# Fitting a minibinder to an archaeal DUF123 protein

This site on a DUF123 domain-containing protein from Archaea poses a mixed chemical problem. Arginines and lysines lie beside aromatic rings and loops rich in glycine and serine. A partner must cover the nonpolar surfaces while compensating the polar groups for the water they lose.

Target sequence: MTDRKLIPKKPGIYVLVLFLEKDKNLKIGSLGRIPFERGLYGYVGSARGPGGLRGRVSRHLSVETKVFWHIDYLLQDEDVEVTKVGFIVTKKDLECTLGEKLVKQGAQPTVQGFGSSDCTCETHLFRVKGVPLQSVQIHGKSLRVIELDKEHEKRI

Starting minibinder, 79 residues: MKEFTKEEIKKIKEEFIKKAKEYAKENNLEINLFFYEEDGELGQVADIREPGPEYEKDPEEAEKEIQKMFEEILEKYSQ

Backbone model:
């Protein structure tokens, strides 16, 4: 399996695409219990540390179950599957810009305060049904979209 | 690219976890460590924050120090 090798060990921003298989009411840390509808979600993040985008995505795909960030409450749920990642290599702090571009392509912000406690934007979580991720551009760079293999054993 | 044995990987993880936790304690940080293995390469990602669930950002200086510790341990086992 080599899908993650297509993700460079360079700094960048990304959208992690999740499919939630059914409606759920989940506790999201200090945000409390949040109702989620079945469907596709996009979580926007950045990776500027060592290991870059590949390291950060590998962390999100880890089978380890310790919850630390808001996104981990979703990633730990048995009805959530990560299906793809879109990324742009950049050293610039463009997470909120990526969120804005997603909204322009039809994404809908959801769960205020999700993943954004020290950002100016309201949320890093979006509903993304029907959003053409490949059409998202920031400063002339298009998101590179990698379909992630359904390695269900890694979530077990 | 150095391929580590399973026993070497275990020792690397144990030594790194100990040092990283000591660093976090000395600096009043919460830390969570993740490892990934890819084609014989061992990598790590540290989640680091100030205490409190409202902080969703890694302190950049701490992240660099933790990675430096990891790289030094990897180098030790590569000799």
């Amino acid at each position: 399996m080599t899908d993650r090798k297509l993700i460079p060990k360079k700094p960048g921003i990304y959208v992690l695409v999740l499919f939630l298989e059914k409606d759920k009411n989940l506790k999201i840390g200090s945000l409390g219990r949040i109702p989620f509808e079945r469907g596709l979600y996009g979580y926007v993040g950045s990776a500027r540390g060592p290991g870059g985008l590949r390291g950060r995505v590998s962390r999100h795909l880890s089978v380890e179950t310790k919850v630390f960030w808001h996104i981990d409450y979703l990633l730990q749920d048995e009805d959530v599957e990560v299906t793809k990642v879109g990324f742009i290599v950049t050293k610039k702090d463009l997470e909120c810009t990526l969120g804005e571009k997603l909204v322009k392509q039809g994404a809908q912000p959801t769960v205020q305060g999700f993943g954004s406690s020290d950002c100016t934007c309201e949320t890093h979580l979006f509903r993304v049904k029907g959003v053409p991720l490949q059409s998202v551009q920031i400063h002339g760079k298009s998101l590179r979209v990698i379909e992630l293999d359904k390695e269900h054993e890694k979530r077990i | 690219m150095k391929e580590f044995t399973k026993e070497e990987i275990k020792k690397i993880k144990e030594e790194f976890i100990k040092k990283a936790k000591e660093y976090a304690k000395e600096n009043n940080l919460e830390i969570n460590l993740f490892f990934y293995e890819e084609d014989g390469e061992l990598g790590q990602v540290a989640d680091i924050r100030e205490p409190g669930p409202e902080y969703e950002k890694d302190p950049e200086e701490a992240e660099k120090e933790i990675q430096k510790m990891f790289e030094e341990i990897l180098e030790k086992y590569s000799q």

The binder initially presents two strands and a loop. On its second strand, Asp47 forms salt bridges with target Arg56 and Arg59, while Arg49 lies against target Phe68 and Trp69. The following binder loop reaches target His70 and Ser117.

All structures and binding effects here come from computation, not experiment. Each trial is compared with the baseline, the best design up to that point.

## Trial 1: V45A/R49H/D58R

With V45A/R49H/D58R, predicted affinity is lower. In the baseline, binder Val45 rests on target Gly55 and Arg59, binder Arg49 hydrogen-bonds to the backbone of target Phe68, and binder Asp58 pairs with target Arg56. Reversing the charge at 58 plausibly causes repulsion, but no reliable structure emerges to show it.

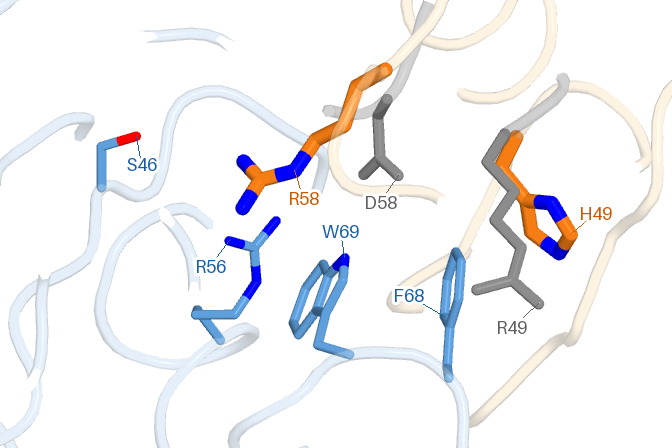
D58R and R49H near target Arg56, Phe68 and Trp69, with old side chains gray, new ones orange and target residues blue. The close-ups each come from a single predicted structure, whose polar contacts are dashed; the text counts only contacts that most of the models share.

## Trial 2: Y55E/D58E/E63Q

Y55E/D58E/E63Q is predicted to stabilize the complex and becomes the baseline. In the binder loop, Glu58 preserves the salt bridge to target Arg56, and position 55 remains peripheral. Binder Gln63, on the second helix, gives up contact with target Gly49. A more acidic loop may suit this basic site, though no new contact explains the gain.

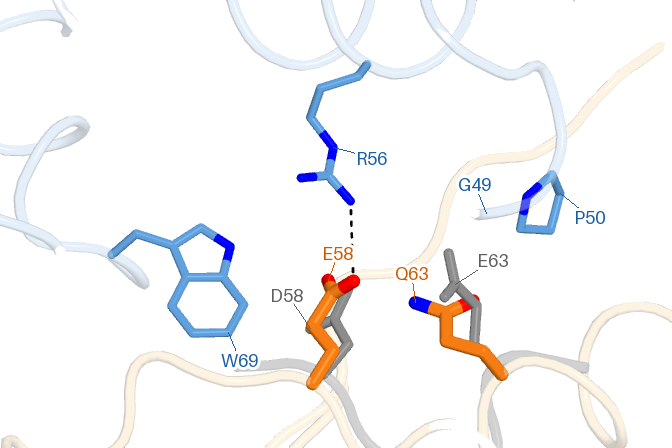
D58E and E63Q beside target Gly49, Pro50, Arg56 and Trp69.

## Trial 3: N32R/E41M/E56Y

N32R/E41M/E56Y decreases predicted affinity. The binder loses Asn32, which touches target Phe68, and Glu41, which pairs with target Lys9. It also loses Glu56, which hydrogen-bonds to the backbone of target His70. Removing acids while adding arginine probably weakens charge complementarity, but the mutant's placement is uncertain.

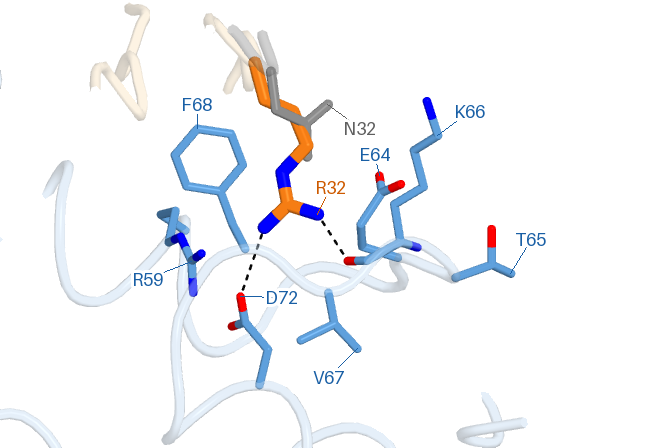
N32R near target Arg59, Lys66 and Phe68.

## Trial 4: P53L/E55Y/E56T

The loop mutations P53L/E55Y/E56T are predicted to be tolerated, and the baseline stands. Binder Thr56 largely withdraws from the target, while binder Tyr55 takes over the contact with target Gly115 and the hydrogen bond to Ser117. One position may compensate for its neighbor. Binder Leu53 only grazes target Trp69.

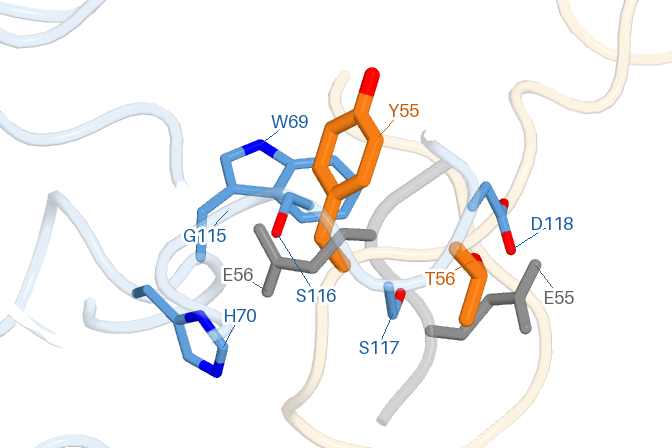
E56T and E55Y beside target Trp69, His70, Gly115 and Ser117.

## Trial 5: E30M/F34Y/E58L

E30M/F34Y/E58L is predicted to be damaging. On the baseline's first strand, Glu30 touches target Phe68, and binder Phe34 covers target Arg59 and Ser62. Leucine at 58 cannot reproduce the salt bridge to target Arg56, a plausible cost, although the new contacts cannot be modelled reliably.

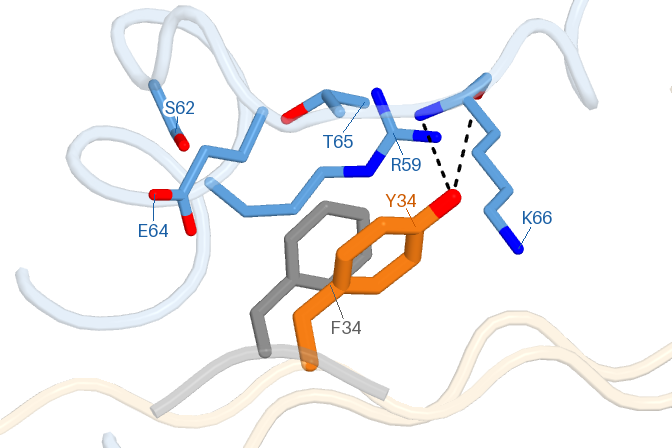
F34Y near target Arg59, Ser62 and Thr65.

## Trial 6: I31V/E38D/P53D

With I31V/E38D/P53D, predicted affinity increases greatly, and all three mutations are kept. Binder Asp38, on the first strand, retains the salt bridge to target Arg54 and adds one to Lys9. Binder Val31 and Asp53 make only glancing contact.

Elsewhere, binder Glu54 replaces Glu56 against target His70, forming a hydrogen bond between backbones, and binder Asp47 regains its pairing with target Arg56. Both charge pairing and loop rearrangement may contribute.

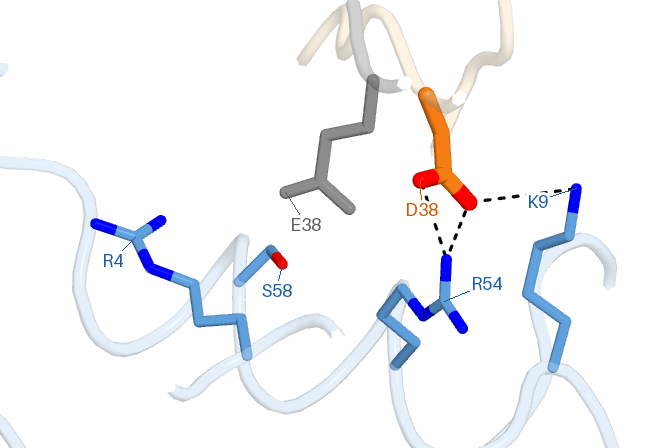
E38D among target Arg4, Lys9, Arg54 and Ser58.

## Trial 7: T5S/F16L/E37L

T5S/F16L/E37L leaves predicted affinity about the same and is not adopted. Binder positions 5 and 16 have no persistent target contact before or after. Leu37, on the binder's first strand, gains a nonpolar contact with target Ile156, without net benefit in this combination.

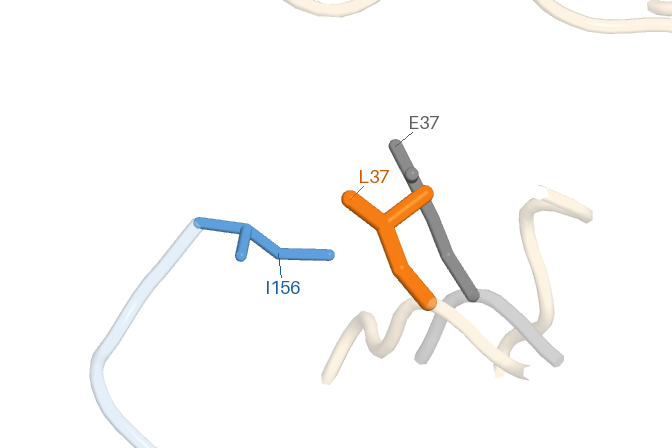
E37L beside target Ile156.

## Trial 8: F16L/F34S/P59N

F16L/F34S/P59N is predicted to be advantageous and enters the baseline. Binder Ser34 stays against target Arg59, exchanging the ring's contact with target Ser62 for a hydrogen bond to Thr65. Binder Leu16 and Asn59 remain off the interface. Binder Glu60 gains a salt bridge to target Arg48, while binder Glu41 loses its bridge to target Lys9, so the benefit has no single evident source.

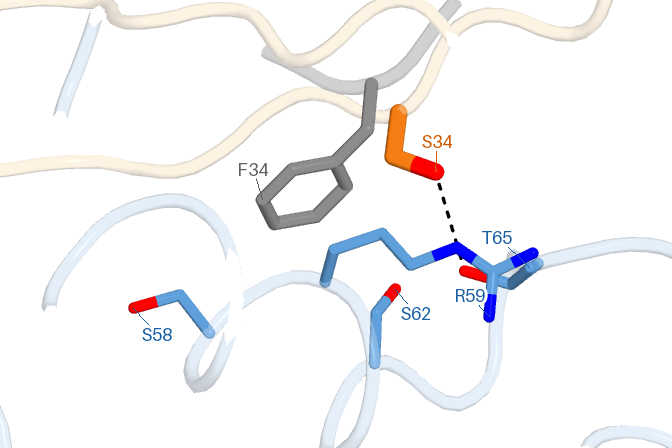
F34S near target Ser58, Arg59, Ser62 and Thr65.

## Trial 9: E37S/D47E

For E37S/D47E, predicted affinity is much lower. Binder Glu47 still pairs with target Arg56 and Arg59 and hydrogen-bonds to Trp69, and binder position 37 stays out of contact. The contacts do not explain the loss, though the longer acid may fit only with strain.

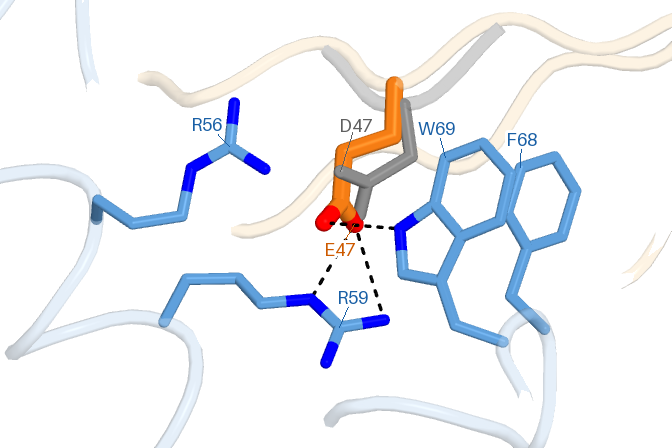
D47E among target Arg56, Arg59, Phe68 and Trp69.

## Trial 10: D47N/E54D/E58S

D47N/E54D/E58S is predicted to destabilize the complex severely. Neutral binder Asn47 hydrogen-bonds to target Arg59 but forfeits the salt bridges. In the binder loop, Asp54 no longer reaches target Gly29 or Tyr73, and binder Ser58 loses hydrogen bonds to the target backbone from Ala47 to Gly49. Lost charge and lost reach may both matter.

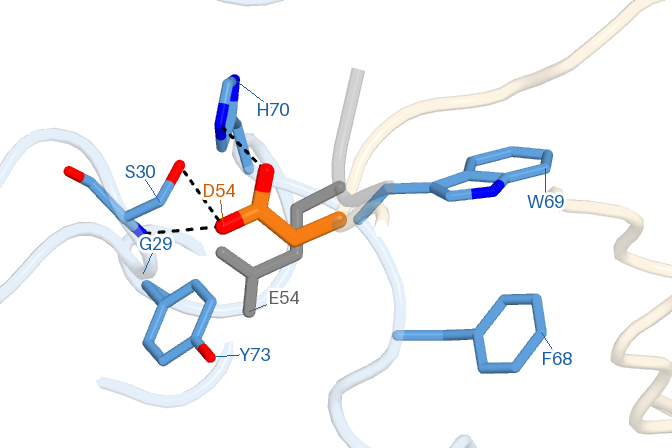
E54D near target Gly29, Ser30, His70 and Tyr73.

## Trial 11: N32F/D53N/Q63K

With N32F/D53N/Q63K, predicted affinity decreases sharply. Binder Phe32 keeps contact with target Phe68 and adds Lys66, while binder Asn53 stays marginal. Binder Lys63, however, brings a positive charge close to target Arg56. That repulsion, together with the loss of an acid, may outweigh the extra packing.

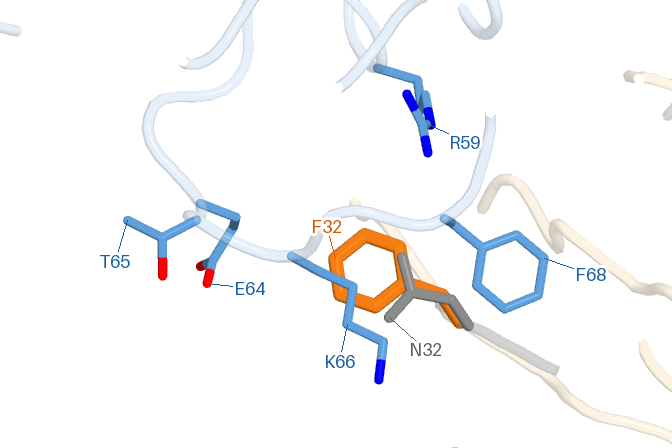
N32F beside target Arg59, Lys66 and Phe68.

## Trial 12: E37Q/E55Y/E65V

E37Q/E55Y/E65V has little effect on predicted affinity, so the baseline is retained. Binder Gln37 reaches target Ile156, and binder Val65 makes no lasting contact. Binder Tyr55 spreads onto target His70 and Ser116 but loses the hydrogen bond to the Ser117 backbone, possibly an even trade.

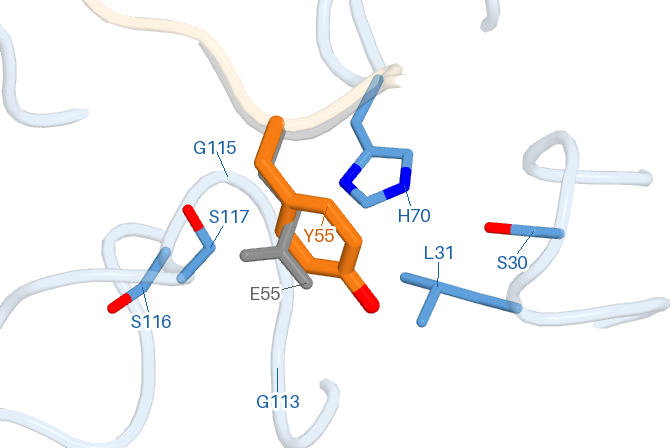
E55Y against target His70, Gly115, Ser116 and Ser117.

## Trial 13: E30D/D47Q/E56R

E30D/D47Q/E56R is predicted to be highly damaging. In the baseline, binder Asp47 and Glu56 both pair with target Arg56, so neutralizing one and reversing the other probably turns attraction into repulsion. E30D also shortens a side chain touching target Phe68. No dependable model of this complex is obtained.

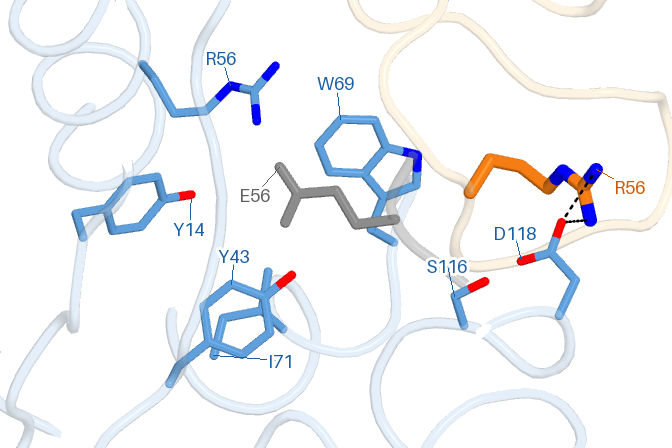
E56R near target Tyr43, Arg56 and Trp69.

## Trial 14: E37L/G43E

With E37L/G43E, predicted affinity is higher, and the pair is carried forward. Both strand positions acquire partners: binder Leu37 meets target Ile156, and binder Glu43 pairs with target Lys9. Lys13, on the binder's first helix, also engages target Glu64 and Ile156. E37L brings no net gain in trial 7, which suggests a role for Glu43, but the backgrounds differ.

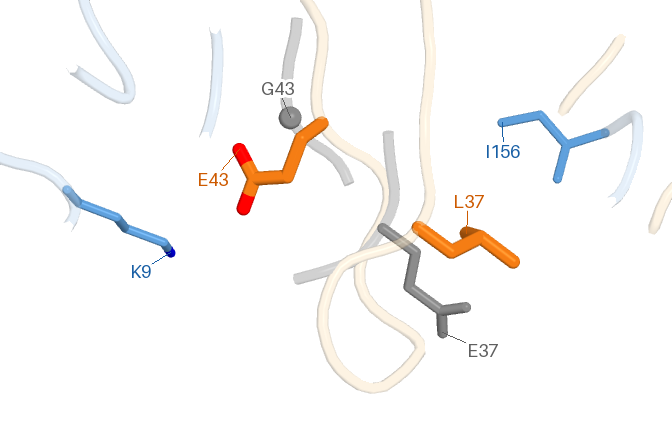
E37L and G43E with target Ile156 and Lys9.

## Trial 15: K13Y/E30W

K13Y/E30W greatly decreases predicted affinity. Binder Tyr13 loses lysine's salt bridge to target Glu64 and its hydrogen bond to the Ile156 backbone. Binder Trp30 still touches target Phe68, but binder Asp47 loses its hydrogen bond to target Trp69. Either the missing lysine or the bulkier residue at 30 could be responsible.

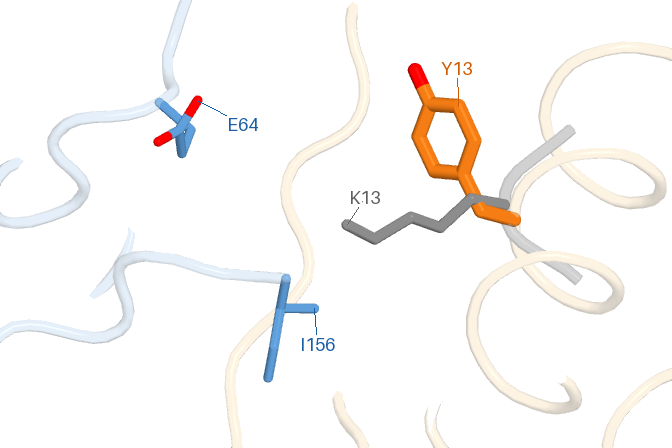
K13Y near target Glu64 and Ile156.

## Trial 16: R49N/E56P

R49N/E56P is predicted to destabilize the complex strongly. The shorter binder Asn49 hydrogen-bonds to target Trp69 instead of the Phe68 backbone. Binder Pro56 keeps contact with target Trp69 but has no carboxylate for Tyr43 or Arg56. Binder Asp47 also loses its bridge to target Arg56, suggesting that the disruption spreads through the polar network.

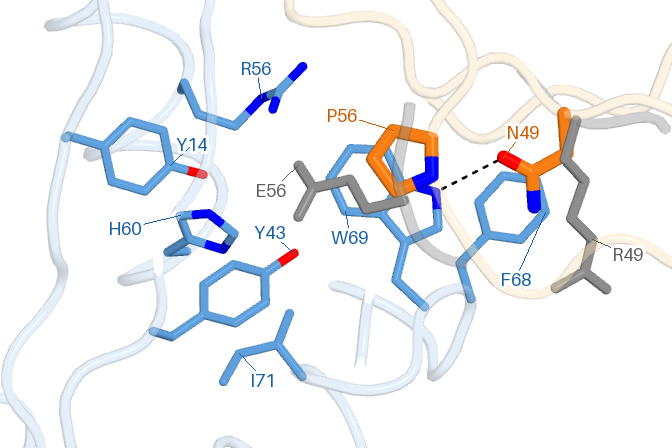
E56P and R49N among target Tyr43, Arg56, Phe68 and Trp69.

## Trial 17: I48A/R49S/Q67K

For I48A/R49S/Q67K, predicted affinity is far lower, and the binding geometry is unresolved. Serine probably cannot span target Phe68 and Trp69 as binder Arg49 does. Binder Ile48 has little target contact but may support the fold, and Q67K adds positive charge at a position beside target Pro50.

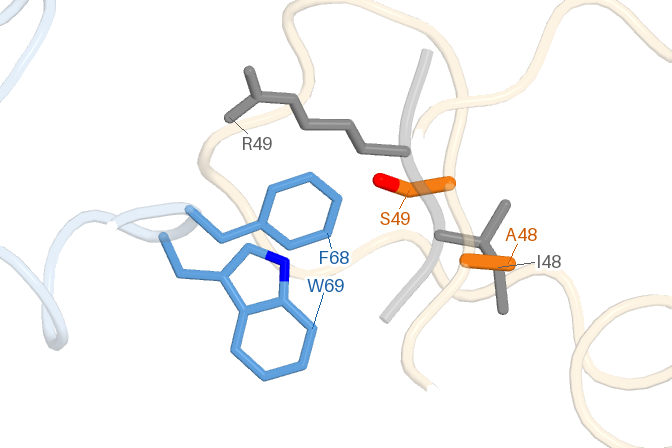
R49S and I48A beside target Phe68 and Trp69.

## Trial 18: Y36R/D47E

Y36R/D47E is predicted to be very damaging. Binder Arg36 keeps contact with target Ser58 but leaves Gly55, and binder Glu47 pairs with target Arg59 but no longer Arg56. Together with trial 9, this suggests that side-chain length matters at 47, although neither trial isolates D47E.

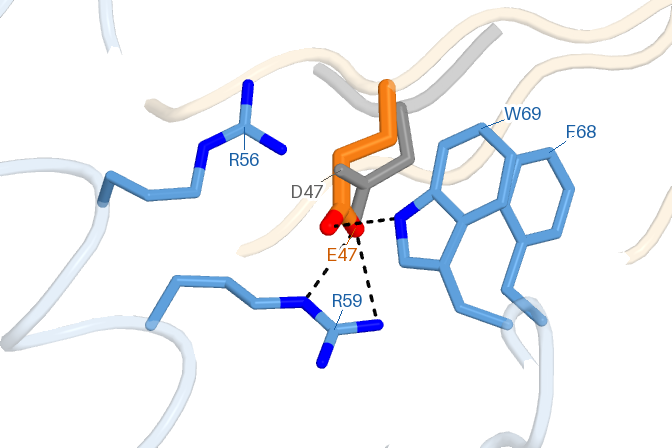
D47E with target Arg56, Arg59, Phe68 and Trp69.

## Trial 19: S34F/E55Y/E58D

With S34F/E55Y/E58D, predicted affinity is essentially unchanged, and the baseline stays. Binder Phe34 covers target Arg59, Ser62 and Lys66, where serine now makes little contact. Binder Tyr55 preserves packing but loses the hydrogen bond to target Ser117, and binder Asp58 still pairs with target Arg56. Gains and losses appear to balance.

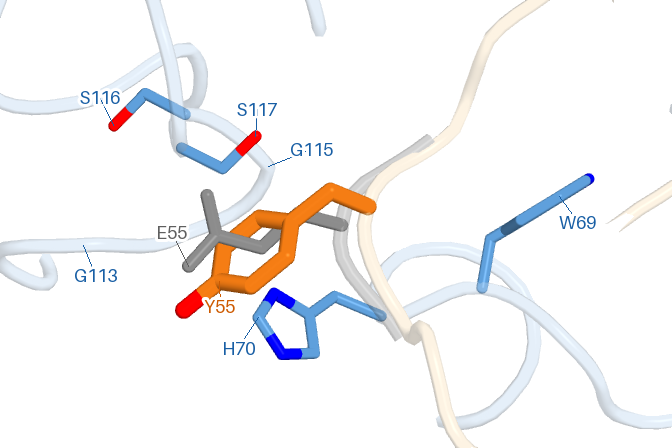
E55Y near target His70, Gly115, Ser116 and Ser117.

## The resulting design

The best design comes from trial 14 and carries F16L/I31V/F34S/E37L/E38D/G43E/P53D/Y55E/D58E/P59N/E63Q. Its predicted affinity is much higher than that of the starting binder, and its interface is modelled with confidence.

Final sequence: MKEFTKEEIKKIKEELIKKAKEYAKENNLEVNLSFYLDDGELEQVADIREPGDEEEKENEEAQKEIQKMFEEILEKYSQ

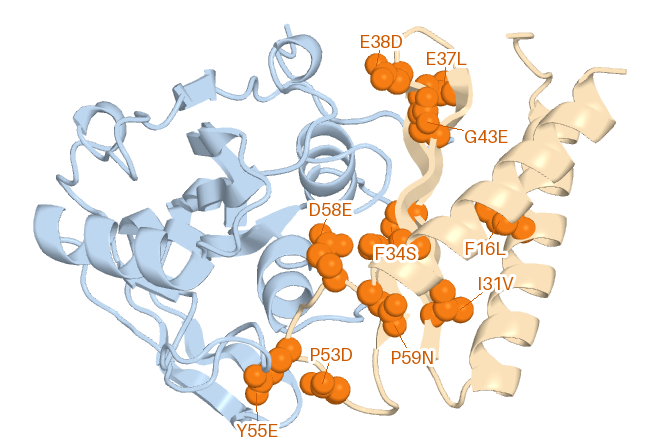
The final complex, with the target pale blue, the binder pale orange and side chains that differ from the start as orange spheres.

## What this target asks of a binder

The predictions favor an acidic binding face with carboxylates at the proper reach. At its center, binder Asp47 pairs with target Arg56 and Arg59, while binder Arg49 covers target Phe68 and Trp69. In the binder loop, Glu54 reaches target His70 and Tyr73, and acids at binder positions 56 and 58 converge on target Arg56. Binder Glu60 meets target Arg48, and binder Asp38, Asp39 and Glu43 engage the target's Lys5, Lys9 and Arg54 cluster. At the edge, binder Lys13 pairs with target Glu64, and nonpolar binder Leu37 rests on target Ile156.

The predictions allow serine or phenylalanine at binder position 34, glutamate or tyrosine at 55, and either acid at 58. Threonine at 56 is tolerated in an early baseline, before that position engages target Arg56. They disfavor combinations that replace binder Asp47, even conservatively, remove Arg49 or Lys13, or put positive charge at 56, 58 or 63. Because every trial changes several residues, these preferences for individual positions remain inferences.